Minibinder variants against a bacterial LAGLIDADG homing endonuclease domain-containing protein

Target sequence: MKSCIVYLMVLVKYRTIPREGFPIKNIEAAYIAGFFDGDGSVRLQLQPRENSKLGFRIRTIISFAQKTDHASELSWIRKVLGIGYIYARNDNMTELKIEGFDQVERILKVLEPYVLFKKRQVQLVLRALEVIKHKKGDILTIAKISDEISKINYVTITKKYTAKAVEKFLSEKT

Starting binder sequence: MEFLKHFNDDDMQYLQSIIPAAEDGTLSSFEEVAATLRDYFNNGPIPEPGQSPEDIRAAARELIARLAEADRQ

Backbone model:
């Protein structure tokens, strides 16, 4: 495992990748936050992992999605943010995805002052990231925050048992 | 490293994202790393103009084979 990751590090460095954490202008942040309110999402996921030290994989994800034939401007968002990757989905959608605790935190802090409709979800993920950062964070606290985000999103997906699945997952941890 | 030329900037940023996931234990075995690479490269890359999707997939298979060899070391 370590040897293959070291090899991957060498490969990634072998080729120049244009990107940088450069200052994002307020007007750019406000525009992207408006787009995030419409067609973006932020997610906090816990996935059971039998071979994990924590017993779970924790993921924080920012996404922007558009129908593939309307998705060319996602590249501008990626350029402004300086991080993330654009990929095609199976359902004629193209997605800009940002993953990782530090990357997600950095972008959410830039957008949060301008996000309106999804501000609560942004604030909840930022709180979860503070818990994760300190390593003393209770996995139960992170799971409760995940449940809170799901409740906010549940209004539009009321016919699925998503909240019920999360409760069962949490009860099995005890 | 001829096969790397088939990966665009988004593909390379995806590959860069594997490293911290492996270091923090989110990906805990080579089999998990290989599986996540296959999931992405199956249909996730967006080819550059004139680029063959099959060439990208072949490059991904070469990458996975080289990582497998490195894992055996």
């Amino acid at each position: 495992m370590k040897s293959c990751i070291v090899y991957l590090m060498v490969l990634v460095k072998y080729r120049t990748i244009p990107r940088e954490g450069f200052p994002i202008k307020n007007i750019e942040a406000a525009y992207i936050a408006g787009f995030f309110d419409g067609d973006g999402s932020v997610r906090l996921q816990l996935q059971p992992r039998e071979n994990s030290k924590l017993g779970f994989r924790i993921r924080t994800i920012i996404s922007f999605a558009q129908k593939t034939d309307h998705a060319s401007e996602l590249s501008w968002i990626r350029k402004v943010l300086g991080i993330g990757y654009i990929y095609a989905r199976n359902d004629n959608m193209t997605e800009l995805k940002i993953e990782g605790f530090d990357q997600v935190e950095r972008i959410l802090k830039v957008l949060e002052p301008y996000v309106l409709f999804k501000k609560r979800q942004v604030q909840l993920v930022l709180r979860a990231l503070e818990v994760i950062k300190h390593k003393k964070g209770d996995i139960l606290t992170i799971a409760k925050i995940s449940d809170e985000i799901s409740k906010i999103n549940y209004v539009t997906i009321t016919k699925k048992y998503t909240a019920k699945a999360v409760e069962k997952f949490l009860s099995e941890k005890t | 490293m001829e096969f790397l030329k088939h990966f665009n900037d988004d593909d390379m940023q995806y590959l860069q994202s594997i490293i911290p996931a492996a270091e923090d234990g989110t990906l805990s075995s080579f089999e998990e790393v290989a599986a996540t690479l296959r999931d992405y490269f199956n249909n996730g890359p967006i080819p550059e103009p004139g680029q063959s999707p099959e060439d990208i997939r072949a490059a991904a298979r070469e990458l996975i084979a080289r990582l497998a060899e490195a894992d055996r070391q």

All structures and effects on binding here are a model's predictions, presumably reasonable guesses, and none was measured.

The first edit, Y40R, replaced a tyrosine in the binder's third helix that lay against Tyr85 and Tyr87 on a target strand. For the Y40R variant, the predicted binding affinity declined. The arginine could not be placed with confidence, so the reason was uncertain, but a flexible, charged side chain may have been a poor substitute for a ring among rings. The starting binder remained the working design.

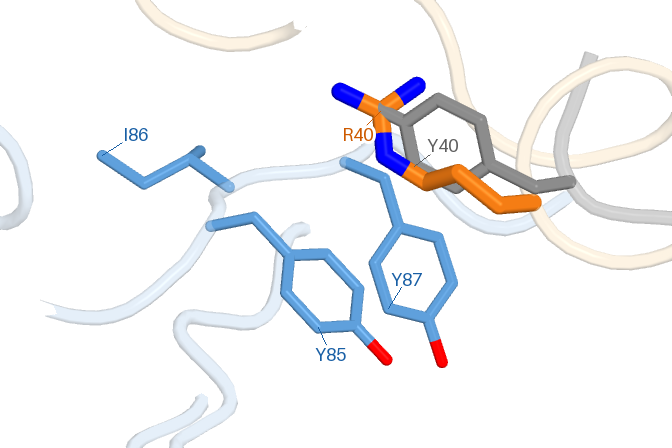
Y40R beside target Tyr85, Ile86 and Tyr87, with the old side chain in gray, the new one in orange and target residues in blue. Throughout, dashed lines are the polar contacts of just the one model drawn; some don't hold up in repeat predictions, and the text doesn't count them.

S28E changed a binder loop serine that only grazed target Met1. Computed for S28E: tighter binding to the target. The glutamate lay along target Arg49 and formed salt bridges with it and with Lys136, while binder Thr26 gained contact with target Gly100. The longer, acidic side chain probably reached positive charges that serine could not use. This variant became the working design.

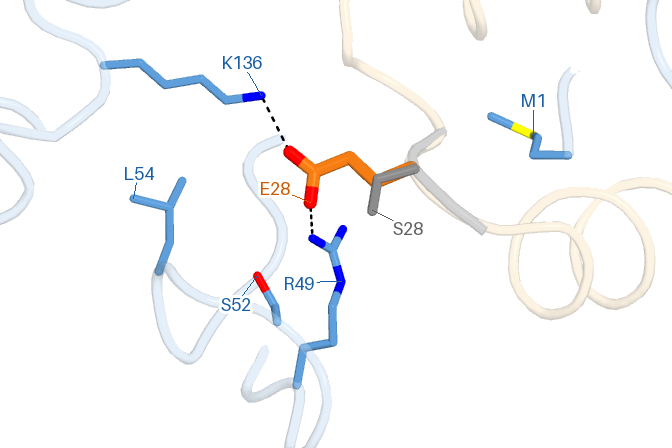
S28E with target Met1, Arg49 and Lys136, the old binder laid onto the new pose.

L4F enlarged a leucine in the binder's first helix that touched target Leu11 and made a backbone hydrogen bond to Arg15. For the L4F variant, the modelled strength of binding shrank. The ring met target Leu11, Tyr14 and Arg15, but the hydrogen bond was gone, as were those from binder Asp24 to the backbone of target Phe101 and Asp102. The extra bulk may have shifted the binder's seating. The edit was dropped.

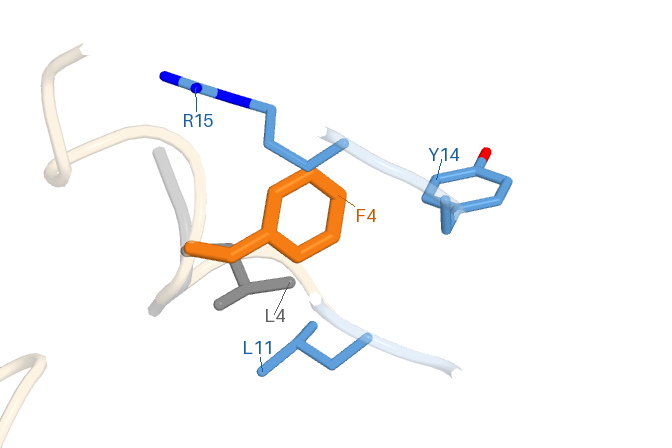
L4F with target Leu11, Tyr14 and Arg15.

D10N removed the charge from an aspartate in the binder's second helix that formed a salt bridge with target Arg78. For the D10N variant, the predicted affinity held about steady. The asparagine rested against target Tyr85 and Ile86 and hydrogen-bonded to the Ile86 backbone, which plausibly offset the lost bridge. The working design kept Asp10.

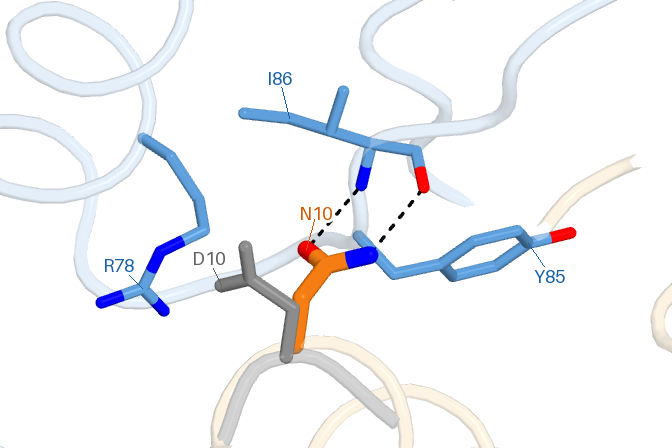
D10N with target Arg78, Tyr85 and Ile86.

D24N made the same substitution at the far end of that helix. Binder Asp24 touched target Phe101 and hydrogen-bonded to the backbone of Phe101 and Asp102, close to the latter's negative charge. Computed for D24N: much weaker binding to the target. The model gave no reliable placement for the asparagine. Relief from charge repulsion might have been expected to help, but a carboxylate may have been the better acceptor for those backbone amides. Asp24 stayed.

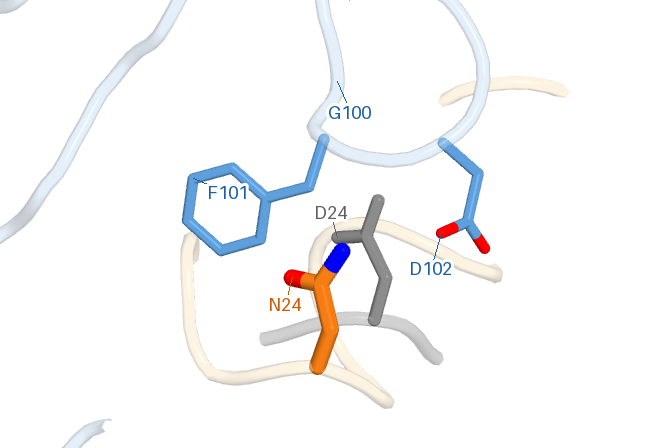
D24N with target Gly100, Phe101 and Asp102.

L67F altered a leucine in the binder's fourth helix that nestled against Cys4, Tyr7 and Leu8 of the target's N-terminal helix. For the L67F variant, the predicted strength of binding shrank sharply. Its pose was too uncertain for contacts to be read, though a rigid ring may not have fitted the space that leucine filled. The edit was discarded.

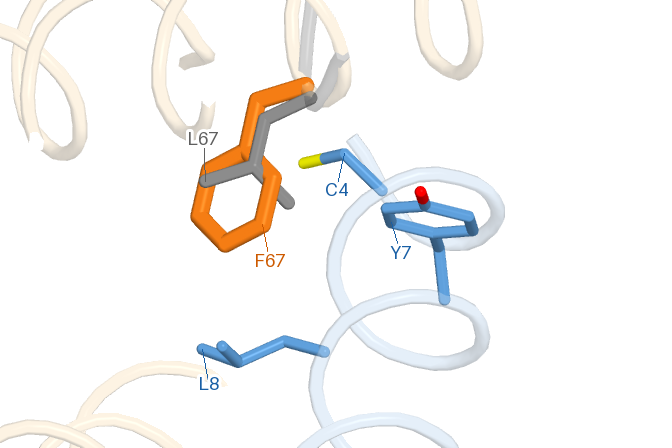
L67F with target Cys4, Tyr7 and Leu8, the variant laid onto the earlier design's pose.

A21R lengthened an alanine in the binder's second helix that had no consistent contact with the target. For the A21R variant, the computed affinity improved. The arginine stretched over target Tyr85 and formed a salt bridge with Glu99, and binder Ser17 also came to touch Tyr85. These gains apparently outweighed the nearby positive charge of target Arg59. A21R joined S28E in the working design.

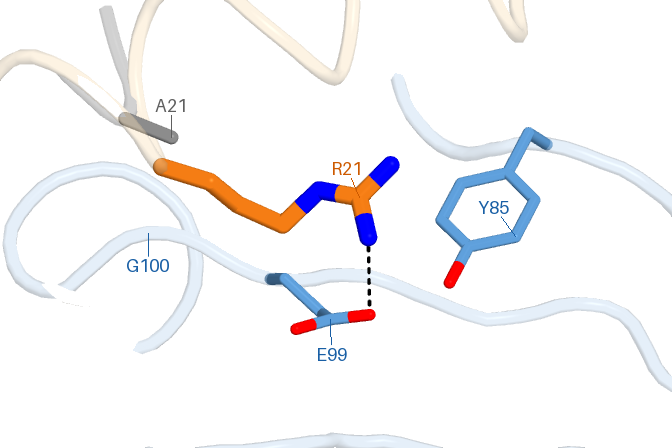
A21R with target Tyr85, Glu99 and Gly100.

A70T changed an alanine in the binder's fourth helix that sat against target Cys4 and Tyr7. Computed for A70T: weaker binding to the target. The threonine kept Tyr7 but lost Cys4. Its branched side chain, which also suits helices less well than alanine's, may have disturbed a close fit. Ala70 was retained.

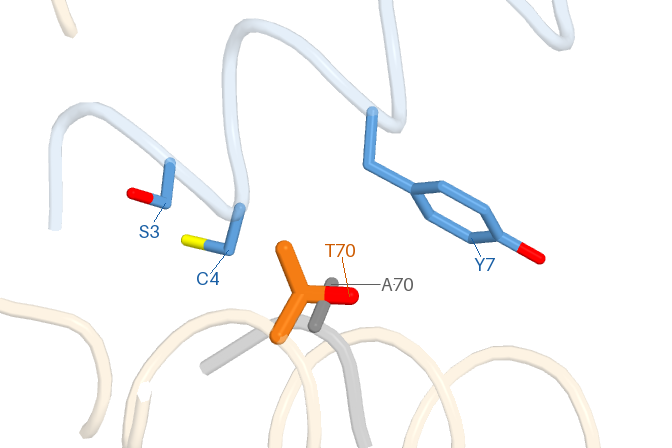
A70T with target Ser3, Cys4 and Tyr7.

Q13M+Q16E replaced two glutamines in the binder's second helix. Gln13 touched target Arg78, while Gln16 only brushed target Val12 and Thr16. For the Q13M+Q16E variant, the predicted strength of binding grew. Met13 settled among target Ile17, Arg19, Arg78 and Ile83, and Glu16 formed a salt bridge with Arg19. Methionine plausibly suited the isoleucines and the nonpolar stems of the arginines, while glutamate answered the positive charge. Neither edit was tested alone, so the credit could not be divided. Both entered the working design.

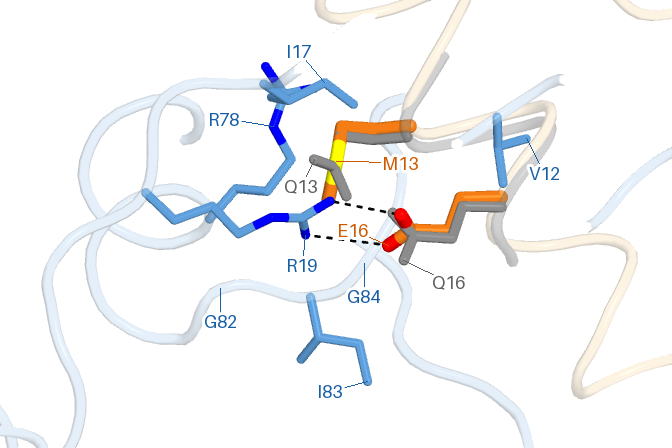
Q13M+Q16E with target Val12, Ile17, Arg19, Arg78 and Ile83.

D9L substituted an aspartate in the same helix that formed a salt bridge with target Arg15 and touched Ile17. For the D9L variant, the modelled affinity declined. The leucine made only glancing contact with target Ile17 and Pro18, so a charge pair seemed to have been given up for very little nonpolar burial. The edit was not kept.

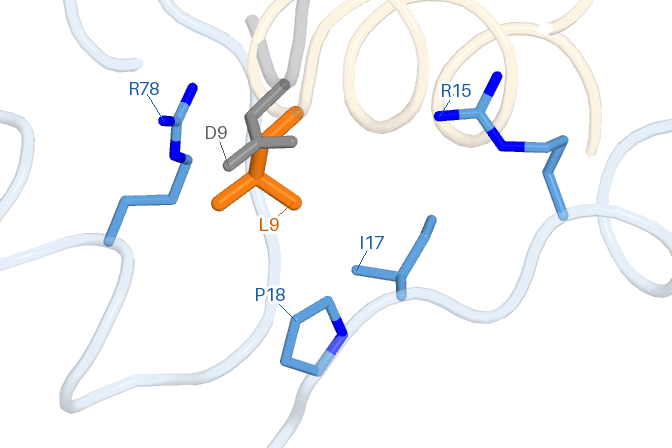
D9L with target Arg15, Ile17 and Pro18.

T26E changed a binder loop threonine that lay against target Arg59 and made a backbone hydrogen bond to Arg57. Computed for T26E: weaker binding to the target. The glutamate gained a salt bridge with target Arg57, a backbone hydrogen bond to Arg49 and contact with Gly100 and Phe101. However, it sat near the like charge of target Glu99, and binder Arg21 now lay close to target Arg57 and Arg59. These repulsions may have outweighed the gains. Thr26 stayed.

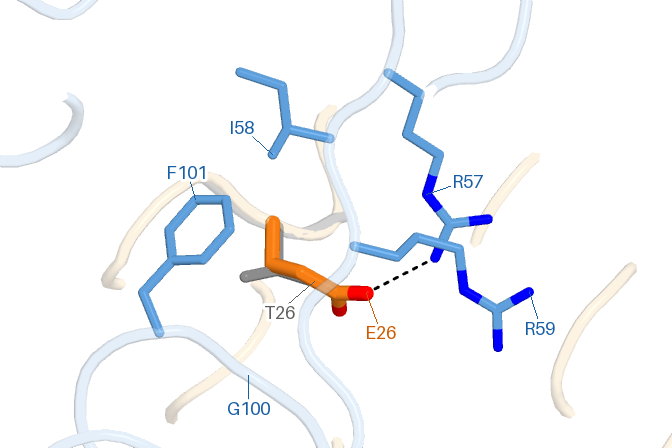
T26E with target Arg57, Arg59, Gly100 and Phe101, the old binder laid onto the new pose.

V33L+A70E paired a third-helix edit with a fourth-helix one. Binder Val33 touched target Met1, and Ala70 met target Cys4 and Tyr7. For the V33L+A70E variant, the predicted strength of binding shrank. Both new residues kept those partners, and Glu70 added a backbone hydrogen bond to target Ser3, but binder Ile19 lost target Ile5 and Leu8. Added bulk may have eased the binder off this helix, though neither edit could be singled out. Both were dropped.

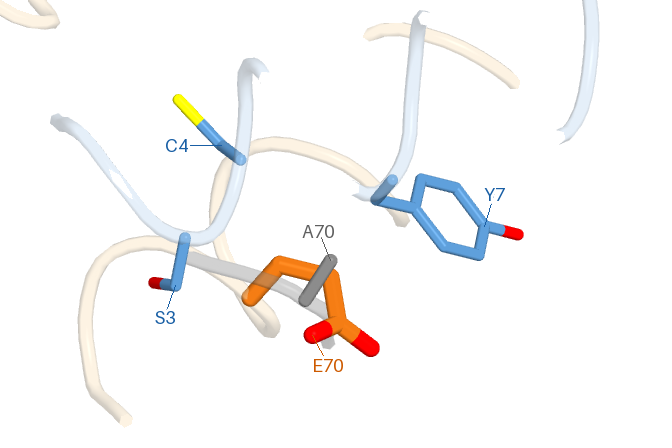
A70E with target Ser3, Cys4 and Tyr7.

P20S replaced a proline in the binder's second helix that touched target Gln103. For the P20S variant, the computed affinity declined steeply. The serine still met Gln103, so the local contacts did not explain the fall. Further off, binder Asp9 lost its salt bridge with target Arg15, and Met12 lost target Ile17. The proline may have set a helix shape on which those contacts depended. It was retained.

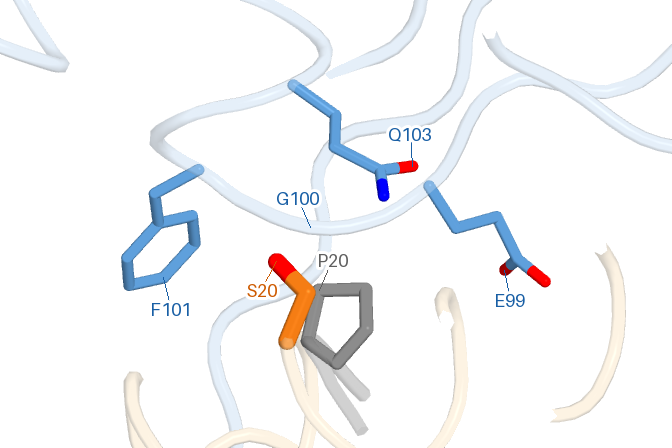
P20S with target Glu99, Phe101 and Gln103.

D10N+D11S neutralized two adjacent aspartates in the binder's second helix. Asp10 formed a salt bridge with target Arg78, and Asp11 had no lasting target contact. Computed for D10N+D11S: tighter binding to the target. Asn10 hydrogen-bonded to target Arg78 and the Ile86 backbone and lay against Arg78, Tyr85 and Ile86, while Ser11 found no steady partner. D10N alone had made little difference in an earlier working design, so the gain could have come from Ser11 acting indirectly, from the edits adopted since, or from the combination. Both edits were carried forward.

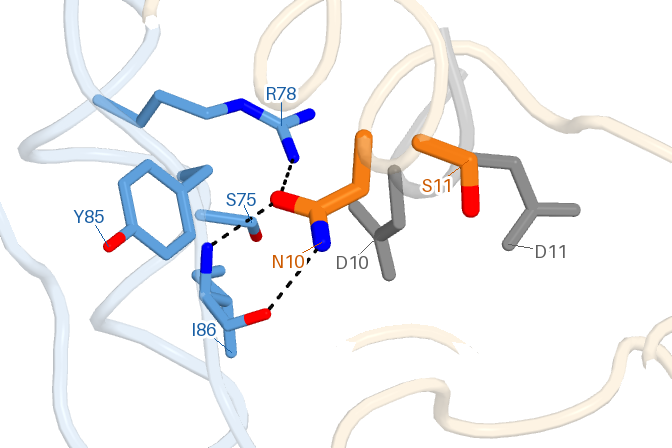
D10N+D11S with target Ser75, Arg78, Tyr85 and Ile86.

N10I+L27I replaced binder Asn10, with its hydrogen bonds to target Arg78 and Ile86, and the loop residue Leu27, which lightly touched target Met1 and Arg49. For the N10I+L27I variant, the predicted strength of binding shrank greatly. Ile10 scarcely reached target Ile86, Ile27 only grazed Met1, and binder Glu16 traded its bridge with target Arg19 for one with Arg78. Losing the polar group at position 10 was a plausible cause, though L27I may have contributed. Neither edit was kept.

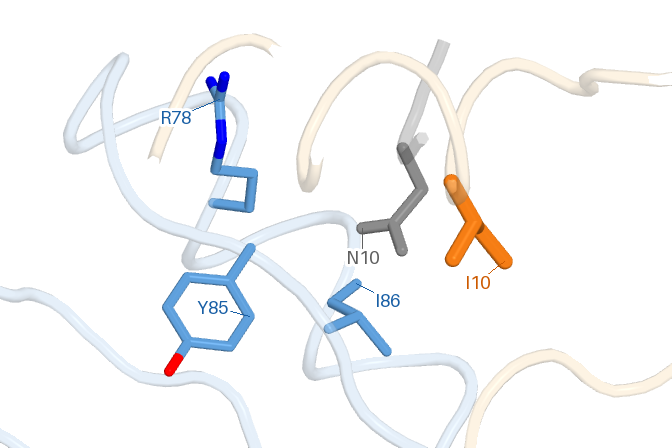
N10I with target Arg78, Tyr85 and Ile86.

R21N+R66E removed two binder arginines. Arg21 formed a salt bridge with target Glu99, and Arg66, in the fourth helix, lay along target Tyr7 and hydrogen-bonded to it. For the R21N+R66E variant, the modelled affinity declined markedly. Asn21 made only a hydrogen bond to Glu99, and Glu66 touched Tyr7 without one. Either loss, or both, could have been responsible. The arginines stayed.

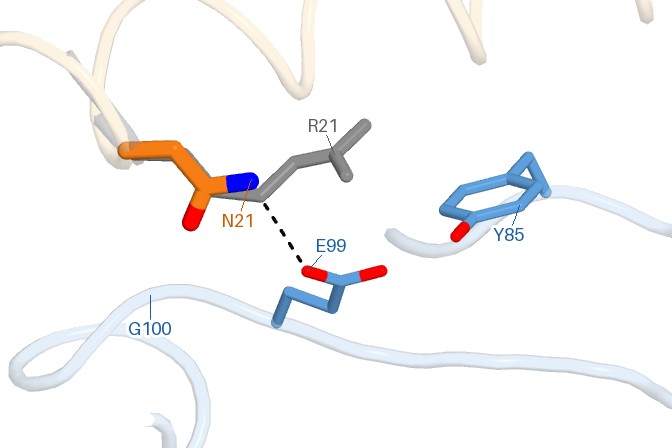
R21N with target Tyr85, Glu99 and Gly100.

L4E+D71M edited both ends of the binder. Leu4 made a backbone hydrogen bond to target Arg15, and Asp71 hydrogen-bonded to the backbone of target Met1. Computed for L4E+D71M: far weaker binding to the target. Glu4 hardly reached target Leu11, and Met71 lay against target Met1 and Cys4. Both hydrogen bonds vanished, along with one from the backbone of binder Phe7 to target Arg15. Loosening at either end could have explained the result, and the pair was discarded.

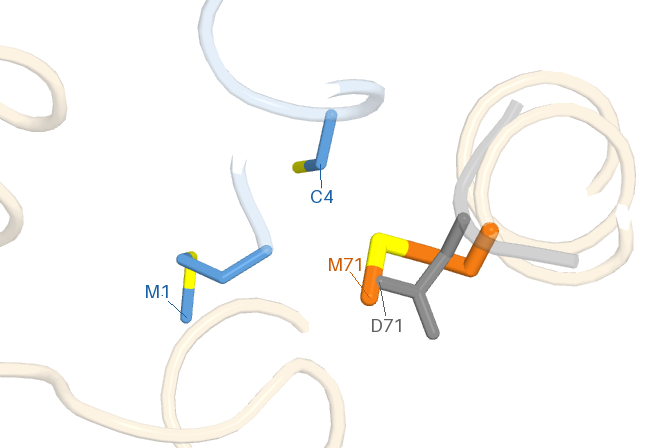
D71M with target Met1 and Cys4.

The best design overall carried D10N+D11S+Q13M+Q16E+A21R+S28E. It was predicted to bind far better than the start, with a confidently modelled interface.

Final binder sequence: MEFLKHFNDNSMMYLESIIPRAEDGTLESFEEVAATLRDYFNNGPIPEPGQSPEDIRAAARELIARLAEADRQ

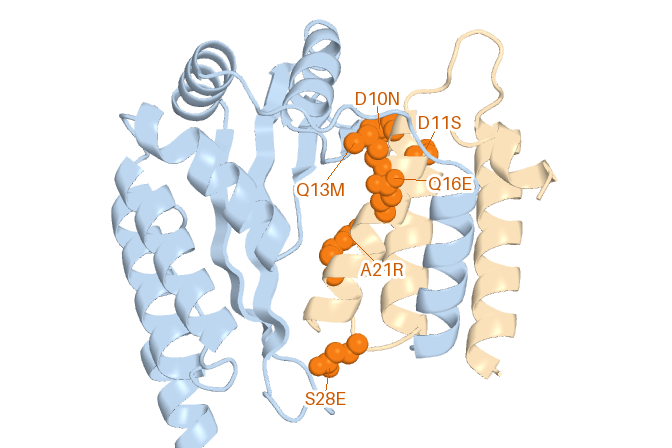
The whole final complex, with the target in pale blue, the binder in pale orange and side chains that differ from the start as orange spheres.

Against the target's N-terminal helix, the predictions favored a close nonpolar fit, with binder Leu67 and a small Ala70 at target Cys4, Tyr7 and Leu8. The designs they preferred also kept binder Leu4, Arg66 and Asp71, which hydrogen-bonded to target Arg15, Tyr7 and Met1, respectively. Along the target's Tyr85 to Tyr87 strand, they favored an aromatic Tyr40 and a polar residue at binder position 10, ultimately asparagine alongside Ser11.

Around these surfaces, the predictions favored long side chains with matching partners: binder Glu28 for target Arg49, Arg21 for target Glu99, and the pair Met13 and Glu16 for the patch around target Ile17, Arg19 and Ile83. They also favored leaving binder Asp9, Pro20, Asp24 and Thr26 in place. They argued against extra bulk at binder positions 4, 67 and 70, against swapping well-paired polar groups for nonpolar ones, and against an acid at position 26, where a new salt bridge came with the like charge of target Glu99 close by.